# Shaping a nanobody against 3-dehydroquinate dehydratase

The target, a 3-dehydroquinate dehydratase from Chloroflexota: MMRVLLINGPNLNKLGTRKPEVYGTTTLEQVILKVRNHASARGATLVDFQSNHEGAIIDWLQEMAGGADGIVINPGGLAHYSVALRDALEDTNLPVVEIHISDPATREDFRHRFVTATAAAATVTGKGWRGYLEAVDRLAEIVERSRKQ

The starting binder, a nanobody of 126 residues: QVQLQESGGGLVQAGGSLRLSCAASGGTVSNSAMAWFRQAPGKAREFAAGITGKFNVTDYEDSVKGRFTISRDNAKNTMYLQMNSLKPEDTAVYYCAAARPGVLQVQKDPSGYAYWGKGTQVTVSS

This is the structural model for those sequences.
């Protein structure tokens, strides 16, 4: 049974109401339910966490990583600046797939740096909430490949 | 300072195979994404295949999928590109590239790579 950590960073608790032209109208709670069902169909369990606080995300990763097989993370704005989160992800020694609902490359210049992505095995951008499903699929492929050792 | 050296290029008939090697010296590359880029005459250097630091996740340009296989041997500090079913349009100088240490993700843009080999010529005759 694959165990996946799903992490959502700052402001993603407001998904569904903030900037719907960018992020759509599906709430974070609805997204998590859909992703959990998708992961379950692949034989994966999902443990999710959302925080607006960088340190809380890092503490949670440190607590939860030992029992997990991989990470899907939407770091929100932390993706562009947080060396601390980037290092925390690397330190888990777990495969990471980073997901963004919008495509940051088409937005403000300050979103064009991708600090946390350097610790990721793959990045999914610009596919709306369905990008989470793709991220789970990508992560599952990586984990399944490594288990054939 | 990491230095990369390609080998294994040459002349081969269409349908043939070649195996490229990229040996790293002056530092370990096991914690870095590595990639092969290729440059045909008069064209920009283009991504062909990449492999992540850790986890060995691979990515390929569409025109080489199923024909090319990237791999790495961290004990030998060496990356490989197995090229099968070669076509004349595969003719190019092939460059080995490595990202800075700790950058695990394969990037398709050459700007994502800090270390480059001098290239090896692959020529596929019809």
């Amino acid at each position: 049974m694959m165990r996946v950590l799903l992490i959502n960073g700052p402001n993603l608790n407001k998904l569904g109401t903030r900037k719907p032209e960018v992020y759509g109208t599906t709430t974070l709670e609805q997204v998590i339910l859909k992703v959990r069902n998708h992961a379950s169909a692949r034989g994966a369990t999902l443990v999710d966490f959302q925080s607006n606080h960088e340190g809380a995300i890092i503490d949670w990763l440190q607590e939860m990583a030992g029992g997990a097989d991989g990470i899907v993370i939407n770091p929100g704005g932390l993706a562009h600046y947080s060396v601390a989160l980037r290092d925390a992800l690397e330190d888990t020694n777990l495969p990471v797939v980073e997901i963004h609902i919008s495509d940051p490359a088409t937005r403000e210049d300050f979103r064009h740096r991708f600090v946390t992505a350097t610790a990721a095995a793959a990045t999914v951008t610009g596919k709306g909430w369905r990008g989470y499903l793709e991220a789970v699929d990508r992560l599952a492929e990586i984990v399944e490949r490594s288990r054939k050792q | 300072q990491v230095q990369l050296q390609e080998s294994g290029g040459g002349l081969v008939q269409a349908g043939g195979s070649l195996r490229l090697s990229c040996a790293a010296s002056g530092g370990t590359v096991s914690n870095s994404a590595m990639a092969w880029f290729r440059q045909a005459p008069g064209k920009a250097r283009e991504f062909a295949a990449g492999i992540t630091g850790k986890f060995n996740v691979t990515d390929y340009e569409d025109s080489v999928k199923g024909r090319f296989t990237i791999s790495r041997d961290n004990a030998k500090n060496t990356m490989y590109l197995q090229m099968n079913s070669l076509k004349p349009e595969d003719t190019a100088v092939y460059y080995c590239a490595a990202a800075r240490p700790g950058v695990l993700q394969v990037q398709k843009d050459p700007s994502g790579y800090a270390y480059w080999g001098k290239g090896t010529q692959v020529t596929v005759s019809s």

The site on the target combines helix residues R86, D87, E90, A117, T118, A119, I142 and R145, strand residues A122 and T123, and loop residues N93, L94, P95, A120 and A121. The nanobody meets it with T52, K54, F55 and V57 in CDR2, and with G102 through Q105 in CDR3. Numbering runs sequentially along each chain and follows no antibody scheme.

All structures and outcomes here are computed, and no affinity is measured. Each mutant is compared with the current lead, which at first is the starting binder.

## L104R

What happens when arginine replaces the binder's L104, in CDR3? Predicted binding is sharply reduced. The leucine rests against target A119, while its backbone hydrogen-bonds to the backbone of target T118. With arginine the complex has no reliable modelled arrangement, so the cause can only be inferred: a long, charged side chain may not fit beside this stretch of the target.

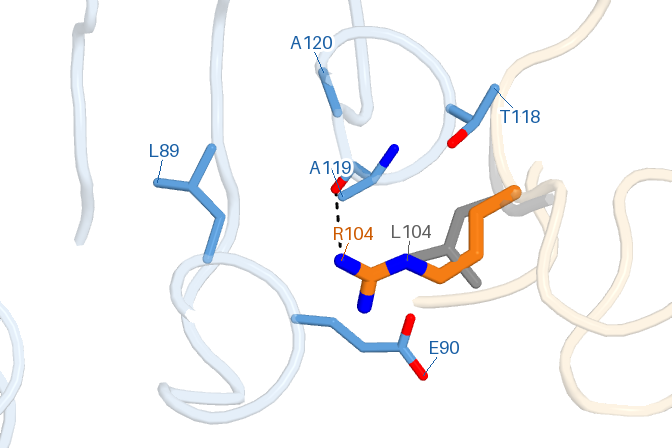
L104R near target E90, T118 and A119, with the old side chain in gray, the new one in orange and target residues in blue. Each close-up shows one of several predicted models, with close polar atoms joined by dashes; the text follows the consensus of the predictions, so the two can differ.

## L104Q

How does glutamine fare at the same position? It is predicted to bind better, and L104Q becomes the current lead. The backbone bond to target T118 survives, although the packing against A119 goes. Next door, binder Q105 gains packing on target A121 and a hydrogen bond to the backbone of T123. A neutral, polar side chain may let the loop settle more closely along the target.

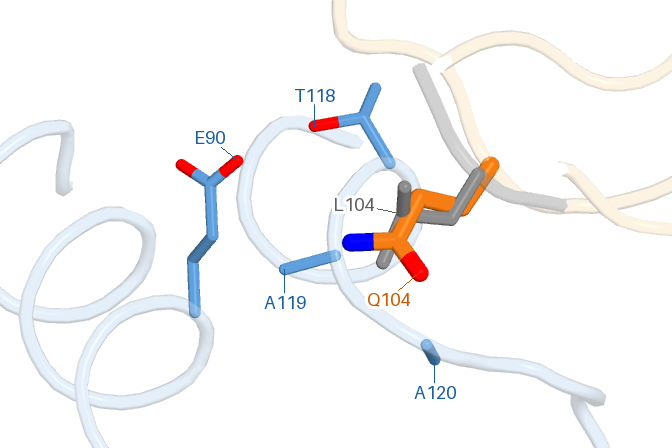
L104Q with target E90, T118, A119 and A120.

## T52L

What does leucine do in place of the binder's T52, in CDR2? The mutant comes out behind in the prediction. Like threonine, leucine touches target A121, and binder F55 gains a contact with target I142. However, binder Q105 loses its packing on target A121 and A122 and its hydrogen bond to the backbone of A117. The larger side chain seems to disturb the seating of CDR3.

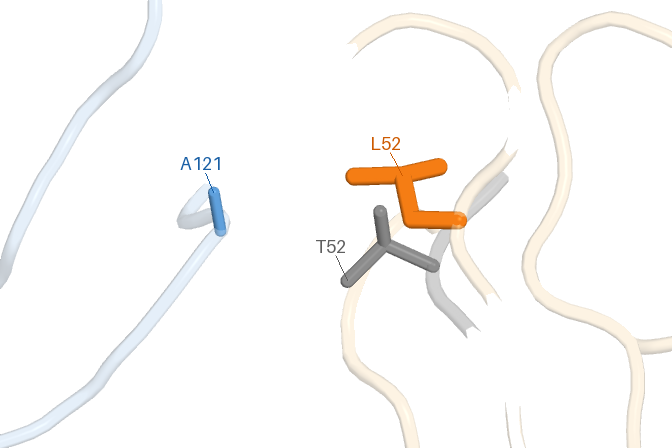
T52L beside target A121.

## K54H

Can histidine stand in for the binder's K54, also in CDR2? The replacement is predicted to be severely damaging. Lysine hydrogen-bonds to target N93, whereas the histidine mutant finds no dependable placement. Histidine is shorter, stiffer and mostly uncharged, so it may lack the reach or charge this spot calls for.

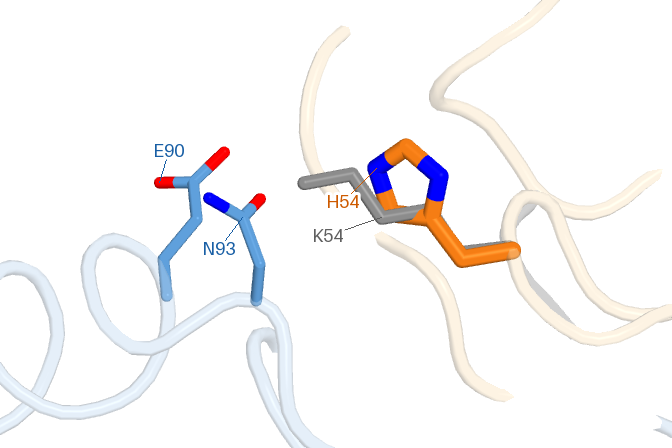
K54H near target E90 and N93.

## F55M

What follows from exchanging the binder's F55 for methionine? This is predicted to destabilize the complex greatly. The phenylalanine, in CDR2, lies against target L94 and P95, and with methionine the binder's position becomes uncertain. Methionine is also hydrophobic, but its flexible chain is probably a poor substitute for a flat ring.

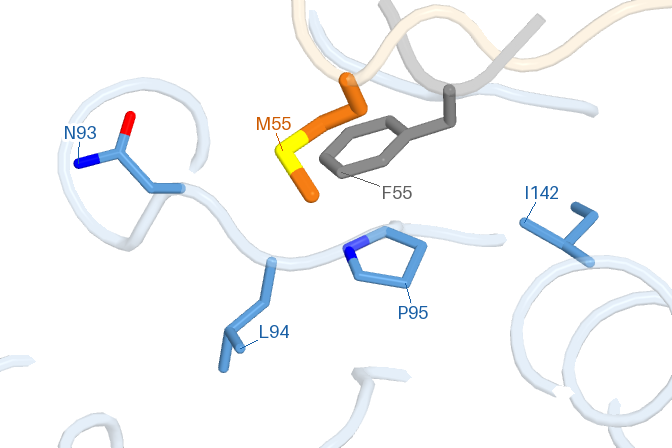
F55M with target N93, L94, P95 and I142.

## F55I

And if position 55 holds isoleucine? Predicted binding is reduced. Isoleucine keeps the contact with target P95 but loses L94. Elsewhere, binder K54 packs against target E90, binder Q104 hydrogen-bonds to E90, and binder Q105 touches target A120. These gains apparently do not make up for the ring's broader cover of the target loop.

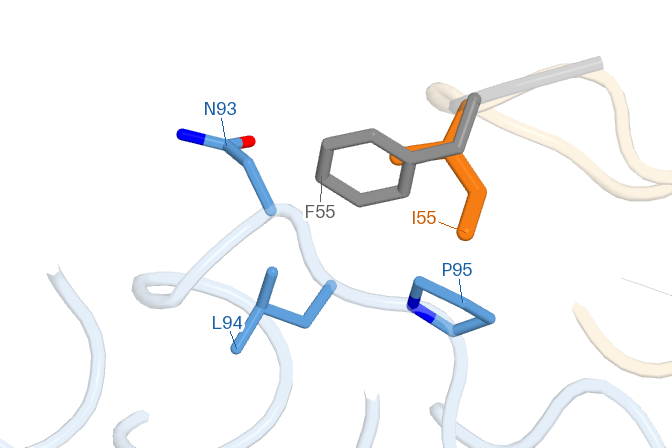
F55I near target N93, L94 and P95, with the old binder laid onto the new pose.

## T52A

What comes of alanine at the binder's position 52? The mutant is predicted to bind far worse. Threonine sits against target A121, but the alanine mutant yields no trustworthy structure of the complex. Alanine removes both a methyl group and a hydroxyl, and this mutant alone cannot show which matters.

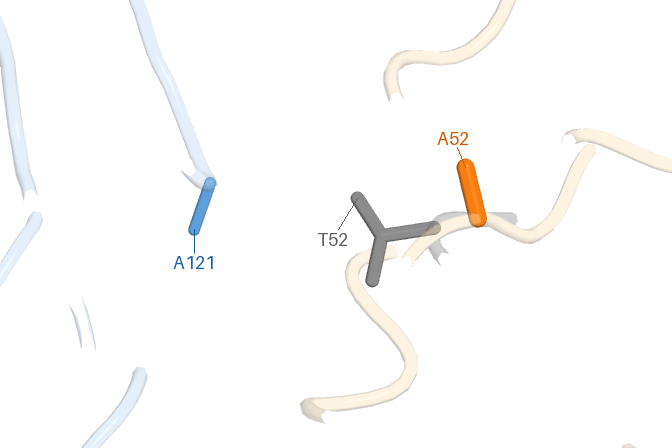
T52A beside target A121.

## T52S

How does serine behave there? Predicted binding is essentially unchanged, and the current lead keeps T52. Serine makes no consistent contact with the target, while binder F55 picks up target I142. Touching A121 from this position therefore looks dispensable. Since leucine and alanine both fall behind, the useful feature is probably a small side chain with a hydroxyl, which may help shape CDR2.

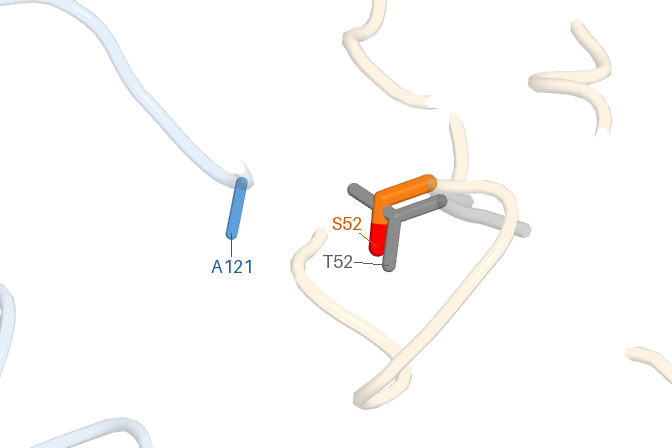
T52S beside target A121.

## V57Y

What is the effect of tyrosine at the binder's V57, in CDR2? It is predicted to destabilize the complex. In the current lead, valine touches both target A121 and I142, whereas tyrosine touches only I142. The large ring may be unable to nestle between them as compact valine does.

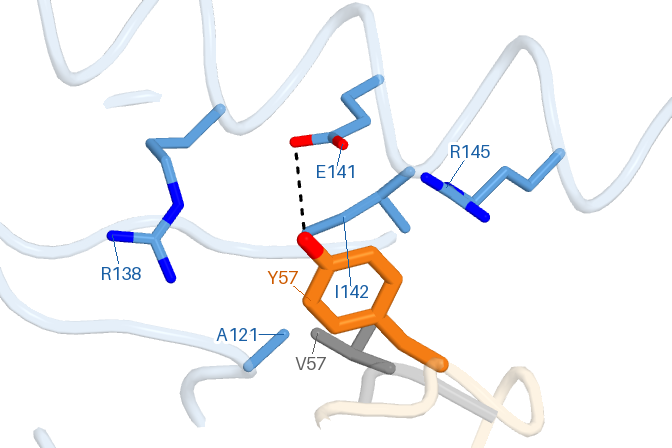
V57Y with target A121, R138, I142 and R145.

## K54R

What if the binder's K54 becomes arginine? Predicted binding is improved, and the current lead is now K54R/L104Q. Arginine preserves the hydrogen bond to target N93, and binder Q104 gains one to target E90. Unlike histidine, arginine retains length and positive charge. Its broad tip also offers more ways to donate hydrogen bonds, which plausibly suits a spot near acidic E90.

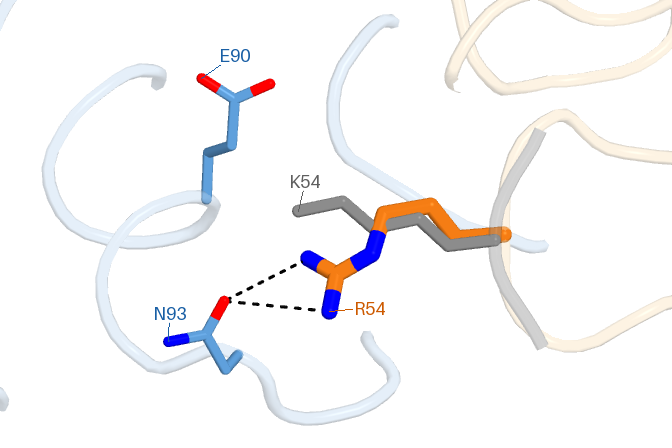
K54R near target E90 and N93.

## R54T

Where does threonine at position 54 leave the binder? It comes out far behind in the prediction. Arginine reaches target N93, but with threonine no convincing complex emerges. Together with histidine, this suggests that polarity is not enough, and that the position needs a long, positively charged side chain.

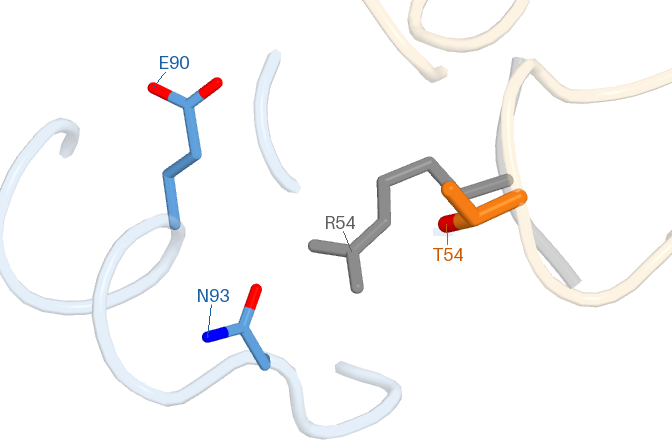
R54T near target E90 and N93.

## G102Y

How does the binder respond to tyrosine at G102, in CDR3? Predicted binding is greatly reduced. Glycine hydrogen-bonds through its backbone to target R86, and the tyrosine mutant has no well-defined placement. A rigid, uncharged ring may be hard to accommodate among the charged residues of this target helix.

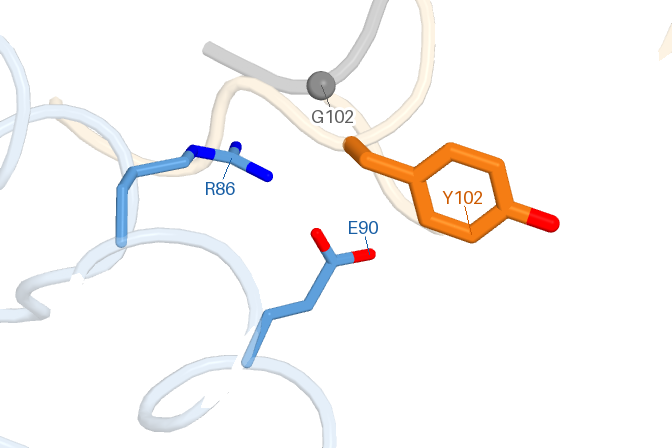
G102Y near target R86 and E90.

## V57I

What does isoleucine do at the binder's position 57? It is predicted to be highly damaging. Valine and isoleucine both lie against target I142, so the contacts do not explain the drop. Both larger residues tried here lose to valine, though the loss does not track their size.

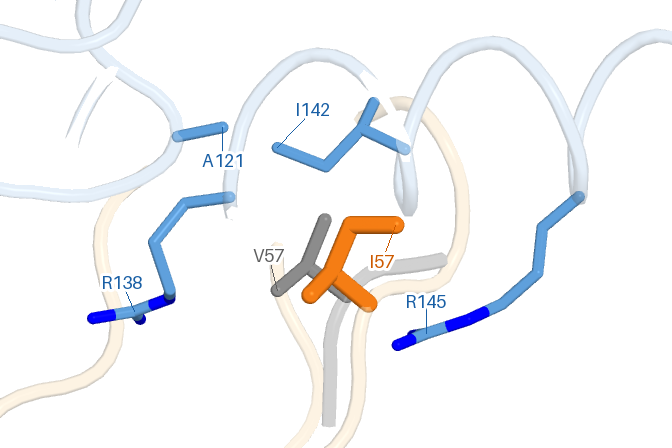
V57I with target A121, R138, I142 and R145.

## F55Y

What happens when the binder's F55 becomes tyrosine? The mutant is predicted to bind much worse. Phenylalanine covers target L94 and P95, yet adding just a hydroxyl leaves the complex without a reliable model. That group may be crowded, or buried without a partner. With methionine and isoleucine also behind, the patch appears to prefer a plain, nonpolar aromatic ring.

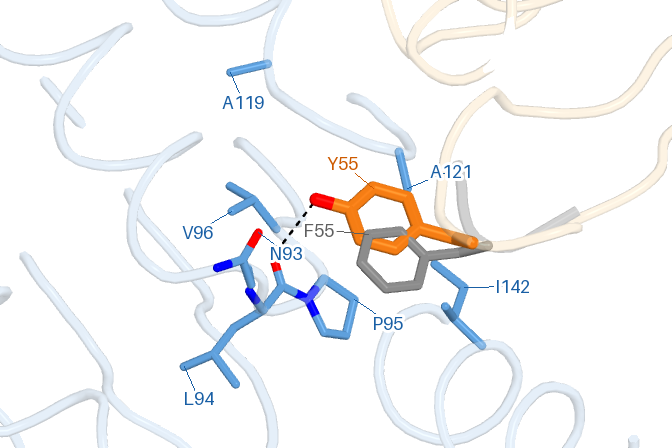
F55Y with target N93, L94, P95, A121 and I142.

## G102R

How does arginine fare at the binder's position 102? It is predicted to be advantageous, and G102R joins the current lead. The backbone bond to target R86 remains, and the new side chain forms salt bridges with target D87 and E90. These seem to outweigh both the nearby positive charge of R86 and the loss of binder Q104's hydrogen bond to E90. The position evidently has room for a side chain, and arginine's flexibility and charge probably provide what tyrosine cannot.

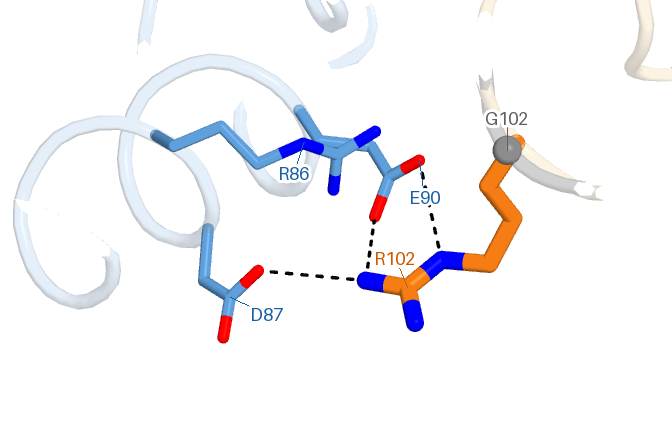
G102R with target R86, D87 and E90.

## K54R/G102R/L104Q

The best design overall carries these three replacements: QVQLQESGGGLVQAGGSLRLSCAASGGTVSNSAMAWFRQAPGKAREFAAGITGRFNVTDYEDSVKGRFTISRDNAKNTMYLQMNSLKPEDTAVYYCAAARPRVQQVQKDPSGYAYWGKGTQVTVSS

It is predicted to bind far better than the starting binder, although confidence in its modelled interface is only moderate. In this model, binder R54 hydrogen-bonds to the backbone of target E90 as well as to N93, and binder Q104 bonds to the backbone of target A119 as well as T118.

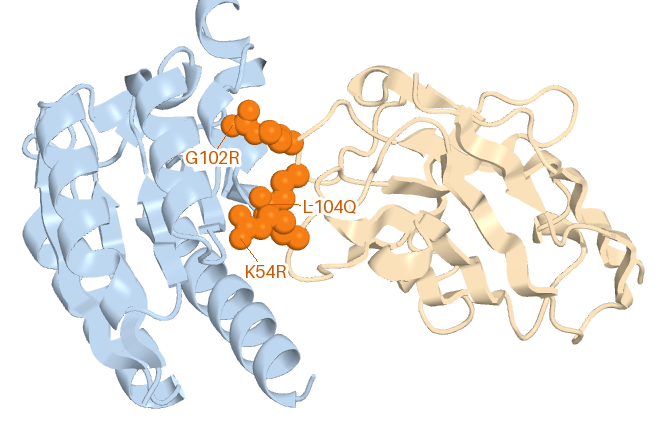
The whole final complex, with the target in pale blue, the binder in pale orange and the side chains that differ from the start as orange spheres.

## What does this target want from a binder?

The predictions favor long, positively charged side chains around target D87, E90 and N93, with arginine at both binder positions 54 and 102. They disfavor histidine or threonine at 54 and tyrosine at 102.

Along the target stretch from A117 to T123, the modelled interface rests on close packing and backbone hydrogen bonds. Neutral glutamine is preferred at binder position 104, where arginine is best avoided. Binder V103 lies against target T118, and binder Q105 bonds to target A117 and T123 while packing on A121 and A122. Neither position is varied here, so their alternatives are unknown.

In CDR2, the predictions favor an exact fit: phenylalanine at 55 over target L94 and P95, valine at 57 against target I142, and threonine or serine at 52. They argue against leucine or alanine at 52, methionine, isoleucine or tyrosine at 55, and isoleucine or tyrosine at 57, however conservative some of those replacements look.